# Designing a nanobody against a Kitasatospora SsgA family regulator

A binder that covers a mixed surface must bury nonpolar side chains while compensating polar groups for the water they lose. The site on this SsgA family sporulation and cell division regulator from Kitasatospora poses that problem: its strands mingle hydrophobic and charged residues, and its loops expose backbone groups.

Target sequence: MEASKTTLKCLAVRVLSSPYPELVLAGRLAYDSALPYAVYLGVAEVYPFAGGEPPVCWTFGRDLLDRGRRAPAGAGDVRVAPGADGLVLIELRGSAGSAVLGVPGTQVGAFLDEAFALVPAGTETDHLDLDGCLAQLLV

Starting nanobody: QVQLQESGGGLVQAGGSLRLSCAVSGITEEIRYGYWYRQAPGKQRELVAIIDIDGRANYADSAKGRFTISRDNTKNTVYLQMDNLKPEDTAVYYCNAFADFEHYWGQGTQVTVSS

All structures here are computer models, and every binding outcome is predicted from them rather than measured. Residues are numbered sequentially along each chain, not by an antibody scheme.

At the start, the binder's Glu29, Arg32 and Asp54 form salt bridges with target Arg79, Glu91 and Arg93, respectively. Other binder residues meet the strands around target Val100, the Leu16 to Pro21 loop and the Gly94 to Gly97 turn. Each round makes substitutions in the best design so far, called the reference.

1. The binder carrying I50V, in CDR2, is predicted to underperform the reference. Ile50 rests against target Pro19 and Phe49, whereas the valine variant cannot be placed reliably on the target. The shorter side chain may fail to reach this nonpolar patch, and Ile50 stays.

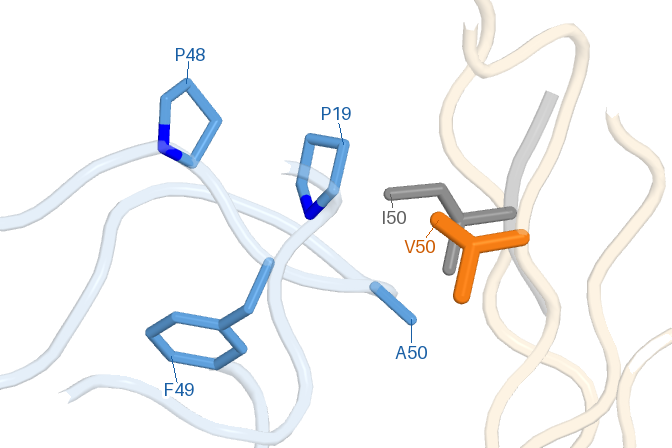
I50V beside target Pro19 and Phe49, with the old side chain in gray, the new one in orange and target residues in blue. Dashes in these pictures mark polar contacts in a single prediction; the text follows the consensus of the predictions, so the two can differ.

2. With H103R, in CDR3, the nanobody is expected to associate far more readily than the reference. His103 hydrogen-bonds to the backbone of target Leu16, and arginine extends this bonding to Ser17 and Ser18. Its long reach and multiple donors probably suit the loop's carbonyl oxygens. Binder Tyr37 also gains a bond to the backbone of target Pro19. This variant becomes the reference.

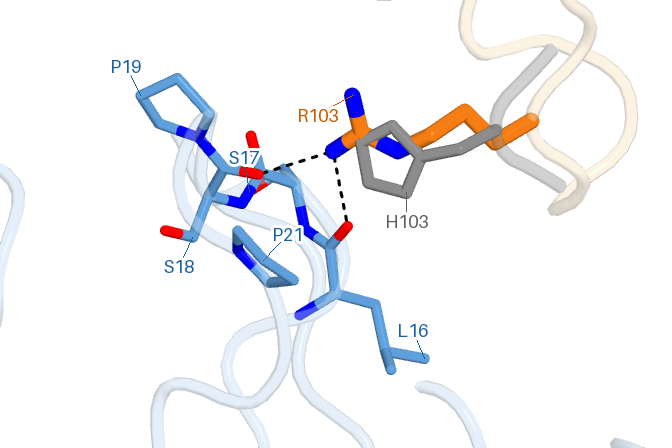
H103R beside target Leu16, Ser17 and Ser18.

3. Introducing Y33F in CDR1 and N58K in CDR2 raises predicted affinity. Phe33 still lies against target Ser17, Ser98 and Ala99, but gives up tyrosine's contact with Val100 and its hydrogen bonds to Ser98 and the Ala99 backbone. Neither residue at position 58 touches the target consistently. The contacts do not explain the gain, and this round cannot apportion it. Both substitutions are carried forward.

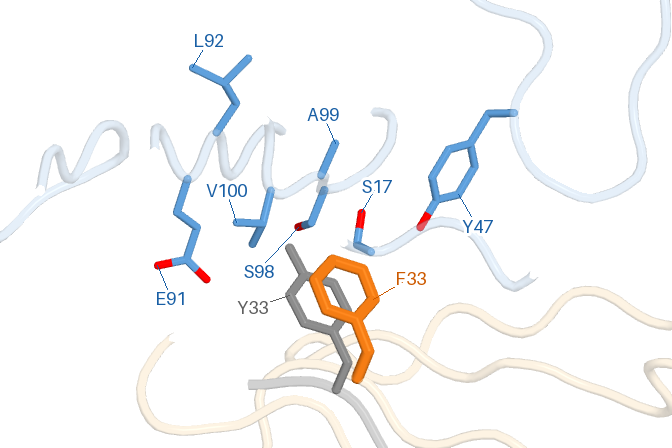
Y33F among target Ser17, Ser98, Ala99 and Val100.

4. The variant with R56W in CDR2 and R103L is modelled as a severely compromised binder. In the reference, Arg56 hydrogen-bonds to the backbone of target Gly94 and Ser95, while Arg103 holds the Leu16 loop. The variant yields no dependable complex. Losing arginine's donors is a plausible cause, though either substitution could be responsible, and neither is kept.

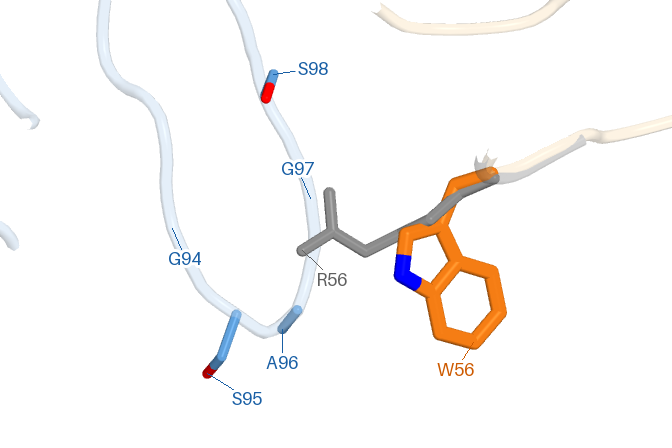
R56W laid onto the reference pose, beside target Gly94 to Ser98.

5. Between the reference and a variant with R56S and the CDR3 substitution F98L, the better predicted binder is the reference, by far. Leu98 preserves phenylalanine's contacts with target Leu16, Ser17 and Val100, but Ser56 loses arginine's hold on the Gly94 turn. This suggests that serine is too short, although the pairing prevents a firm attribution. The reference stands.

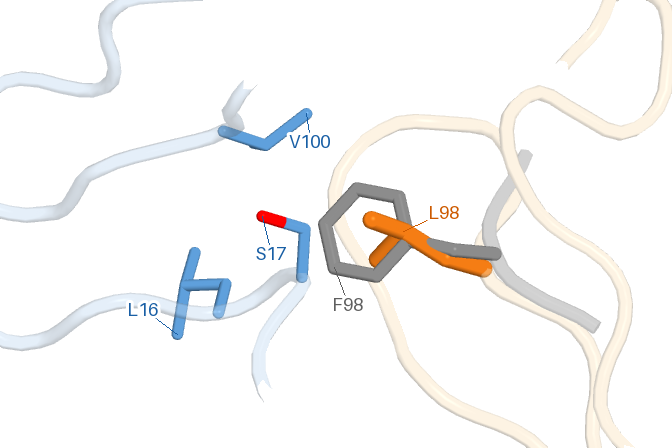
F98L beside target Leu16, Ser17 and Val100.

6. Carrying Y35F in CDR1 and Y59R in CDR2, the binder is predicted to fall far short of the reference. Without the hydroxyl, Phe35 touches target Ser17 but cannot bond to its backbone, and binder Tyr37 loses its hold on target Pro19. Position 59 has no persistent target contact before or after. A loosened loop is a likely explanation, though Arg59 could act indirectly. Both substitutions are dropped.

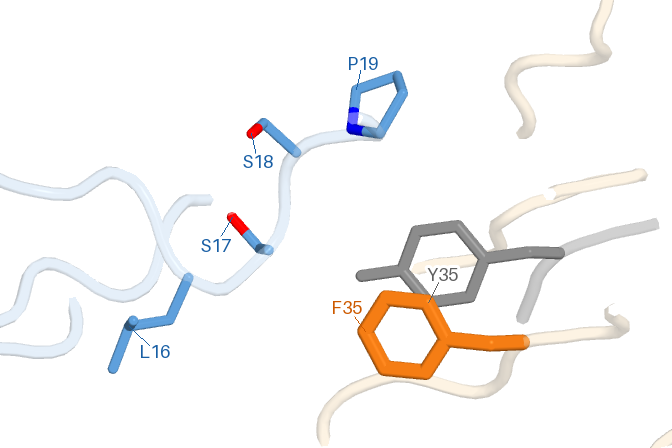
Y35F beside target Leu16 to Pro19.

7. The K58Y and F98M variant is expected to associate about as readily as the reference. Met98 covers the same target residues as Phe98, suggesting that this patch does not require an aromatic ring. Tyr58 adds contact with target Ala50, while binder Tyr35 and Tyr37 lose packing against target Pro19 and binder Arg103 loses its bond to target Ser17. These changes may cancel, and the reference is retained.

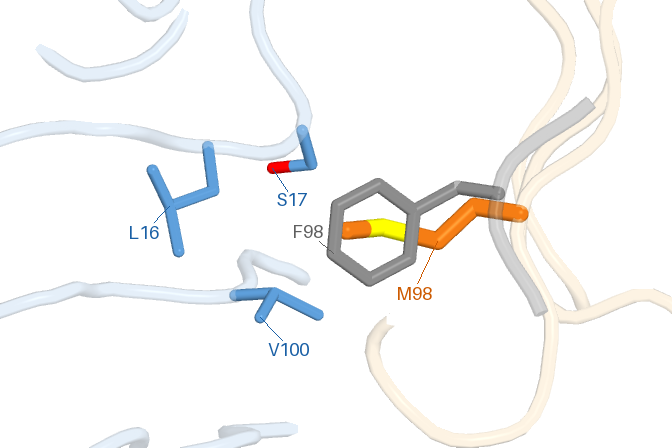
F98M beside target Leu16, Ser17 and Val100.

8. Introducing Y59H and F98D sharply lowers predicted affinity. No reliable binding arrangement emerges for the variant. In the reference, Tyr59 has no lasting target contact, whereas Phe98 covers target Leu16 and Val100. Burying a carboxylate against those nonpolar side chains is probably costly, although F98D is not tested alone. Neither substitution is kept.

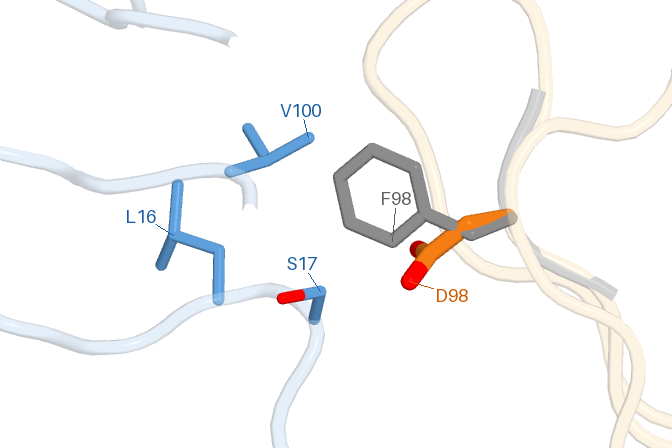
F98D laid onto the reference pose, beside target Leu16, Ser17 and Val100.

9. The reversion F33Y is modelled as a weaker binder. Tyrosine recovers its hydrogen bonds to target Ser98 and the Ala99 backbone, but binder Tyr35, Arg56 and Phe98 each lose some packing. The hydroxyl may shift the interface, or its bonds may not repay the cost of removing it from water. Because Lys58 is unchanged, this round isolates a preference for Phe33, which stays.

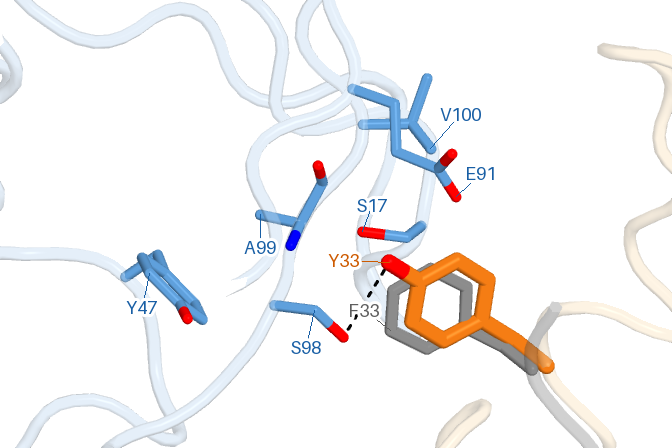
F33Y among target Ser17, Ser98, Ala99 and Val100.

10. Of the reference and the variant with I50L and F98L, the better predicted binder is the variant. Ile50 only grazes target Pro19 and Phe49 in the reference, while Leu50 settles against both. Leu98 keeps its predecessor's contacts, and binder Phe33 now reaches target Val100. A better nonpolar fit may outweigh the loss of tyrosine packing at target Pro19 and of Arg103's bond to target Ser17. Credit belongs to the pair, and both enter the reference.

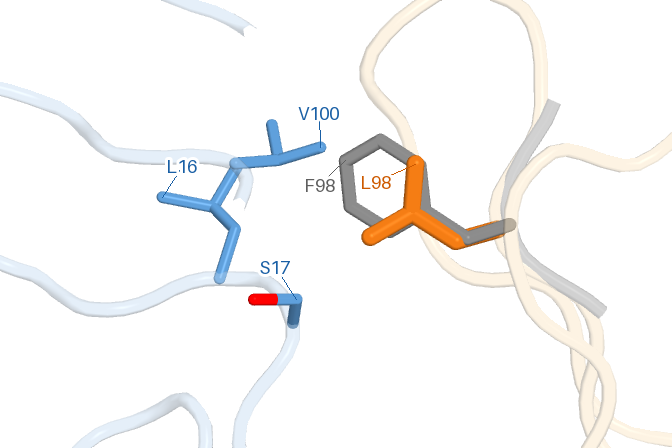
F98L with target Leu16, Ser17 and Val100.

11. The binder carrying L50I and A57T, both in CDR2, is predicted to roughly match the reference. Isoleucine now meets target Pro19 and Phe49 as leucine does, Thr57 brushes Phe49, and binder Asp52 gains a hydrogen bond to target Ser98. Either isomer seems acceptable at position 50 in this setting, though Thr57 could mask a difference. The reference is unchanged.

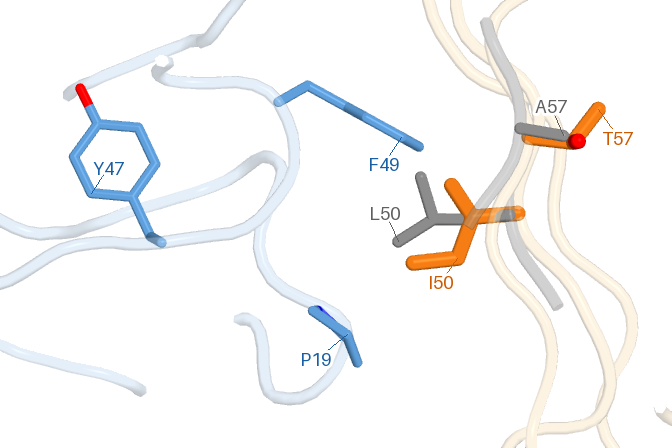
L50I and A57T near target Pro19, Tyr47 and Phe49.

12. With E29Y and F33V, both in CDR1, the nanobody is expected to associate far less readily. Its position on the target is uncertain, so the explanation rests on the old contacts. Tyrosine cannot reproduce Glu29's salt bridge to target Arg79, and valine probably cannot span target Ser17 and Ser98 to Val100 as Phe33 does. Either loss could matter, and both substitutions are discarded.

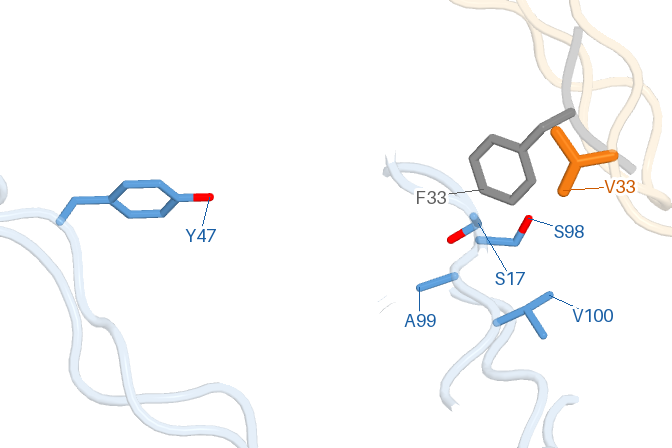
F33V among target Ser17, Ser98, Ala99 and Val100.

13. Introducing R103L alone greatly lowers predicted affinity. Arg103 bonds to the backbone of target Leu16 and Ser18 and leans on Pro21, whereas the variant gives no trustworthy complex. Leucine's side chain has no hydrogen-bond donors, which supports the inference that this position needs polar contact with the loop. Arg103 stays.

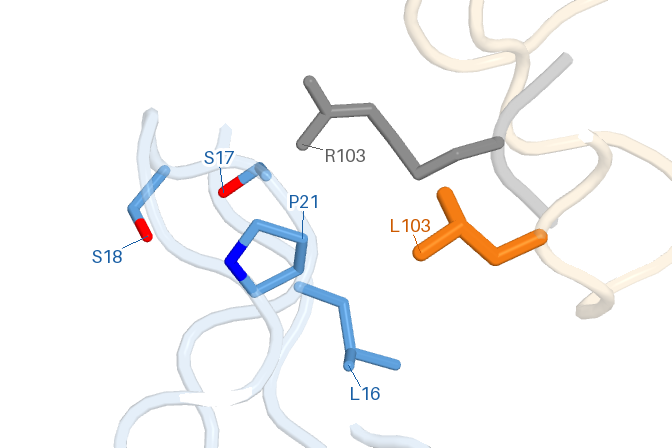
R103L beside target Leu16, Ser17, Ser18 and Pro21.

14. Variant F101E, in CDR3, is modelled as a much poorer binder. Phe101 lies across target Arg79, Ala81, Leu89, Ile90, Glu91 and Val100, but the variant finds no convincing placement. Glutamate probably fails because it replaces a broad nonpolar face with a negative charge near hydrophobic residues and target Glu91. Phe101 is retained.

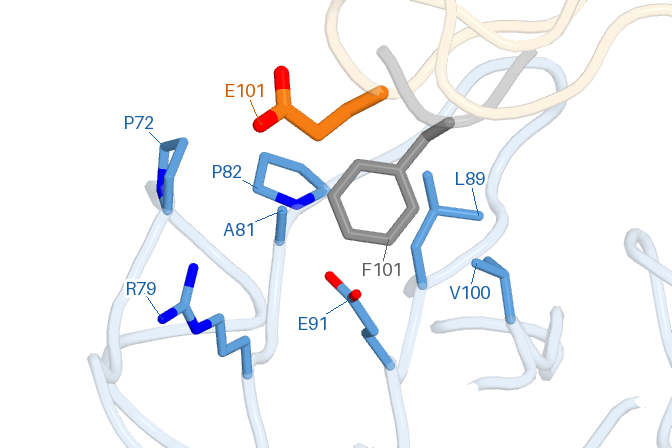
F101E among target Arg79, Ala81, Leu89, Glu91 and Val100.

15. Between the reference and the R56T variant, the prediction strongly favors the reference. Threonine loses the backbone bonds to target Gly94 and Ser95 and the packing against Ala96 and Gly97. The salt bridge from binder Asp54 to target Arg93 also disappears. This single substitution suggests that the long Arg56 side chain, which is kept, steadies its neighbors as well as gripping the turn.

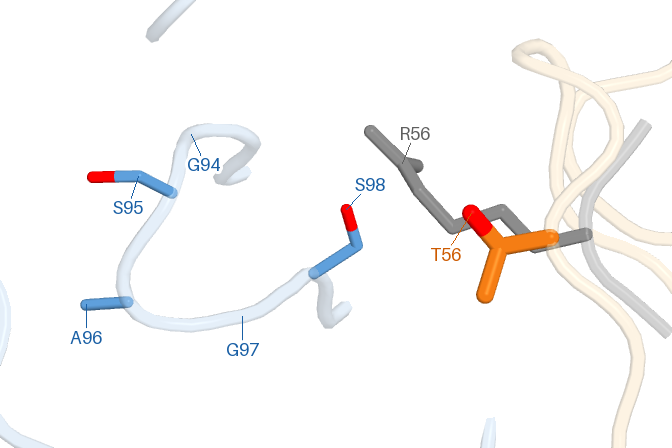
R56T beside target Gly94 to Ser98.

16. The binder carrying R56I and R103V is predicted to underperform the reference by a wide margin. No well-defined complex results. Neither branched hydrocarbon can replace arginine's bonds to the target backbone, so the likely cause is a lost hold on both the Gly94 turn and the Leu16 loop. Neither substitution is adopted.

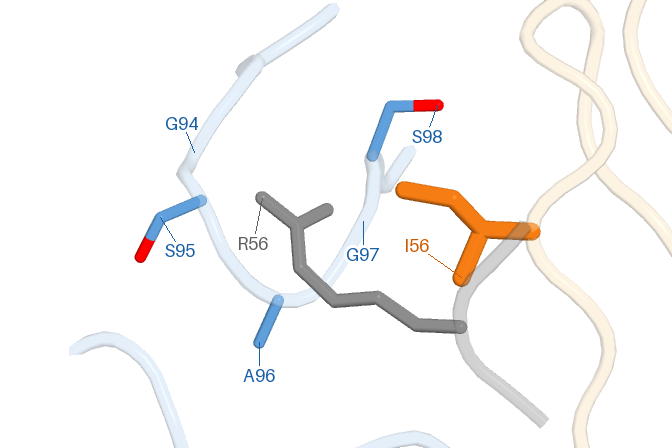
R56I beside target Gly94 to Ser98.

The best design is the reference established in round 10. It carries Y33F, I50L, N58K, F98L and H103R, and is predicted to bind far better than the starting nanobody, with a confidently modelled interface.

Final sequence: QVQLQESGGGLVQAGGSLRLSCAVSGITEEIRFGYWYRQAPGKQRELVALIDIDGRAKYADSAKGRFTISRDNTKNTVYLQMDNLKPEDTAVYYCNALADFERYWGQGTQVTVSS

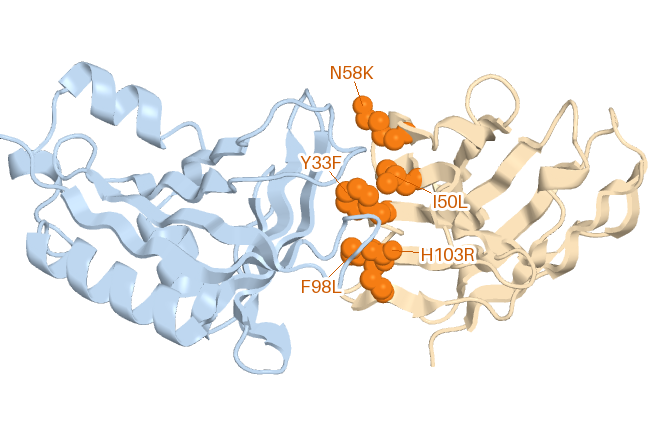
The final complex, with the target in pale blue, the binder in pale orange and side chains that differ from the start as orange spheres.

The predictions favor a binder with arginines at positions 56 and 103, bonding to the backbone of the target's Gly94 turn and Leu16 loop. Alongside these they favor nonpolar packing: Phe101 across the strands, phenylalanine over tyrosine at 33, leucine or isoleucine at 50, and a hydrophobic residue at 98, with Leu50 and Leu98 paired in the best design. That design also keeps Tyr35's backbone bond and Glu29's salt bridge, although neither is tested in isolation.

The predictions disfavor short or hydrophobic replacements for either arginine, valine at 50, and acidic residues at 101 and probably 98. An extra hydrogen bond is not automatically a gain, as Tyr33 shows.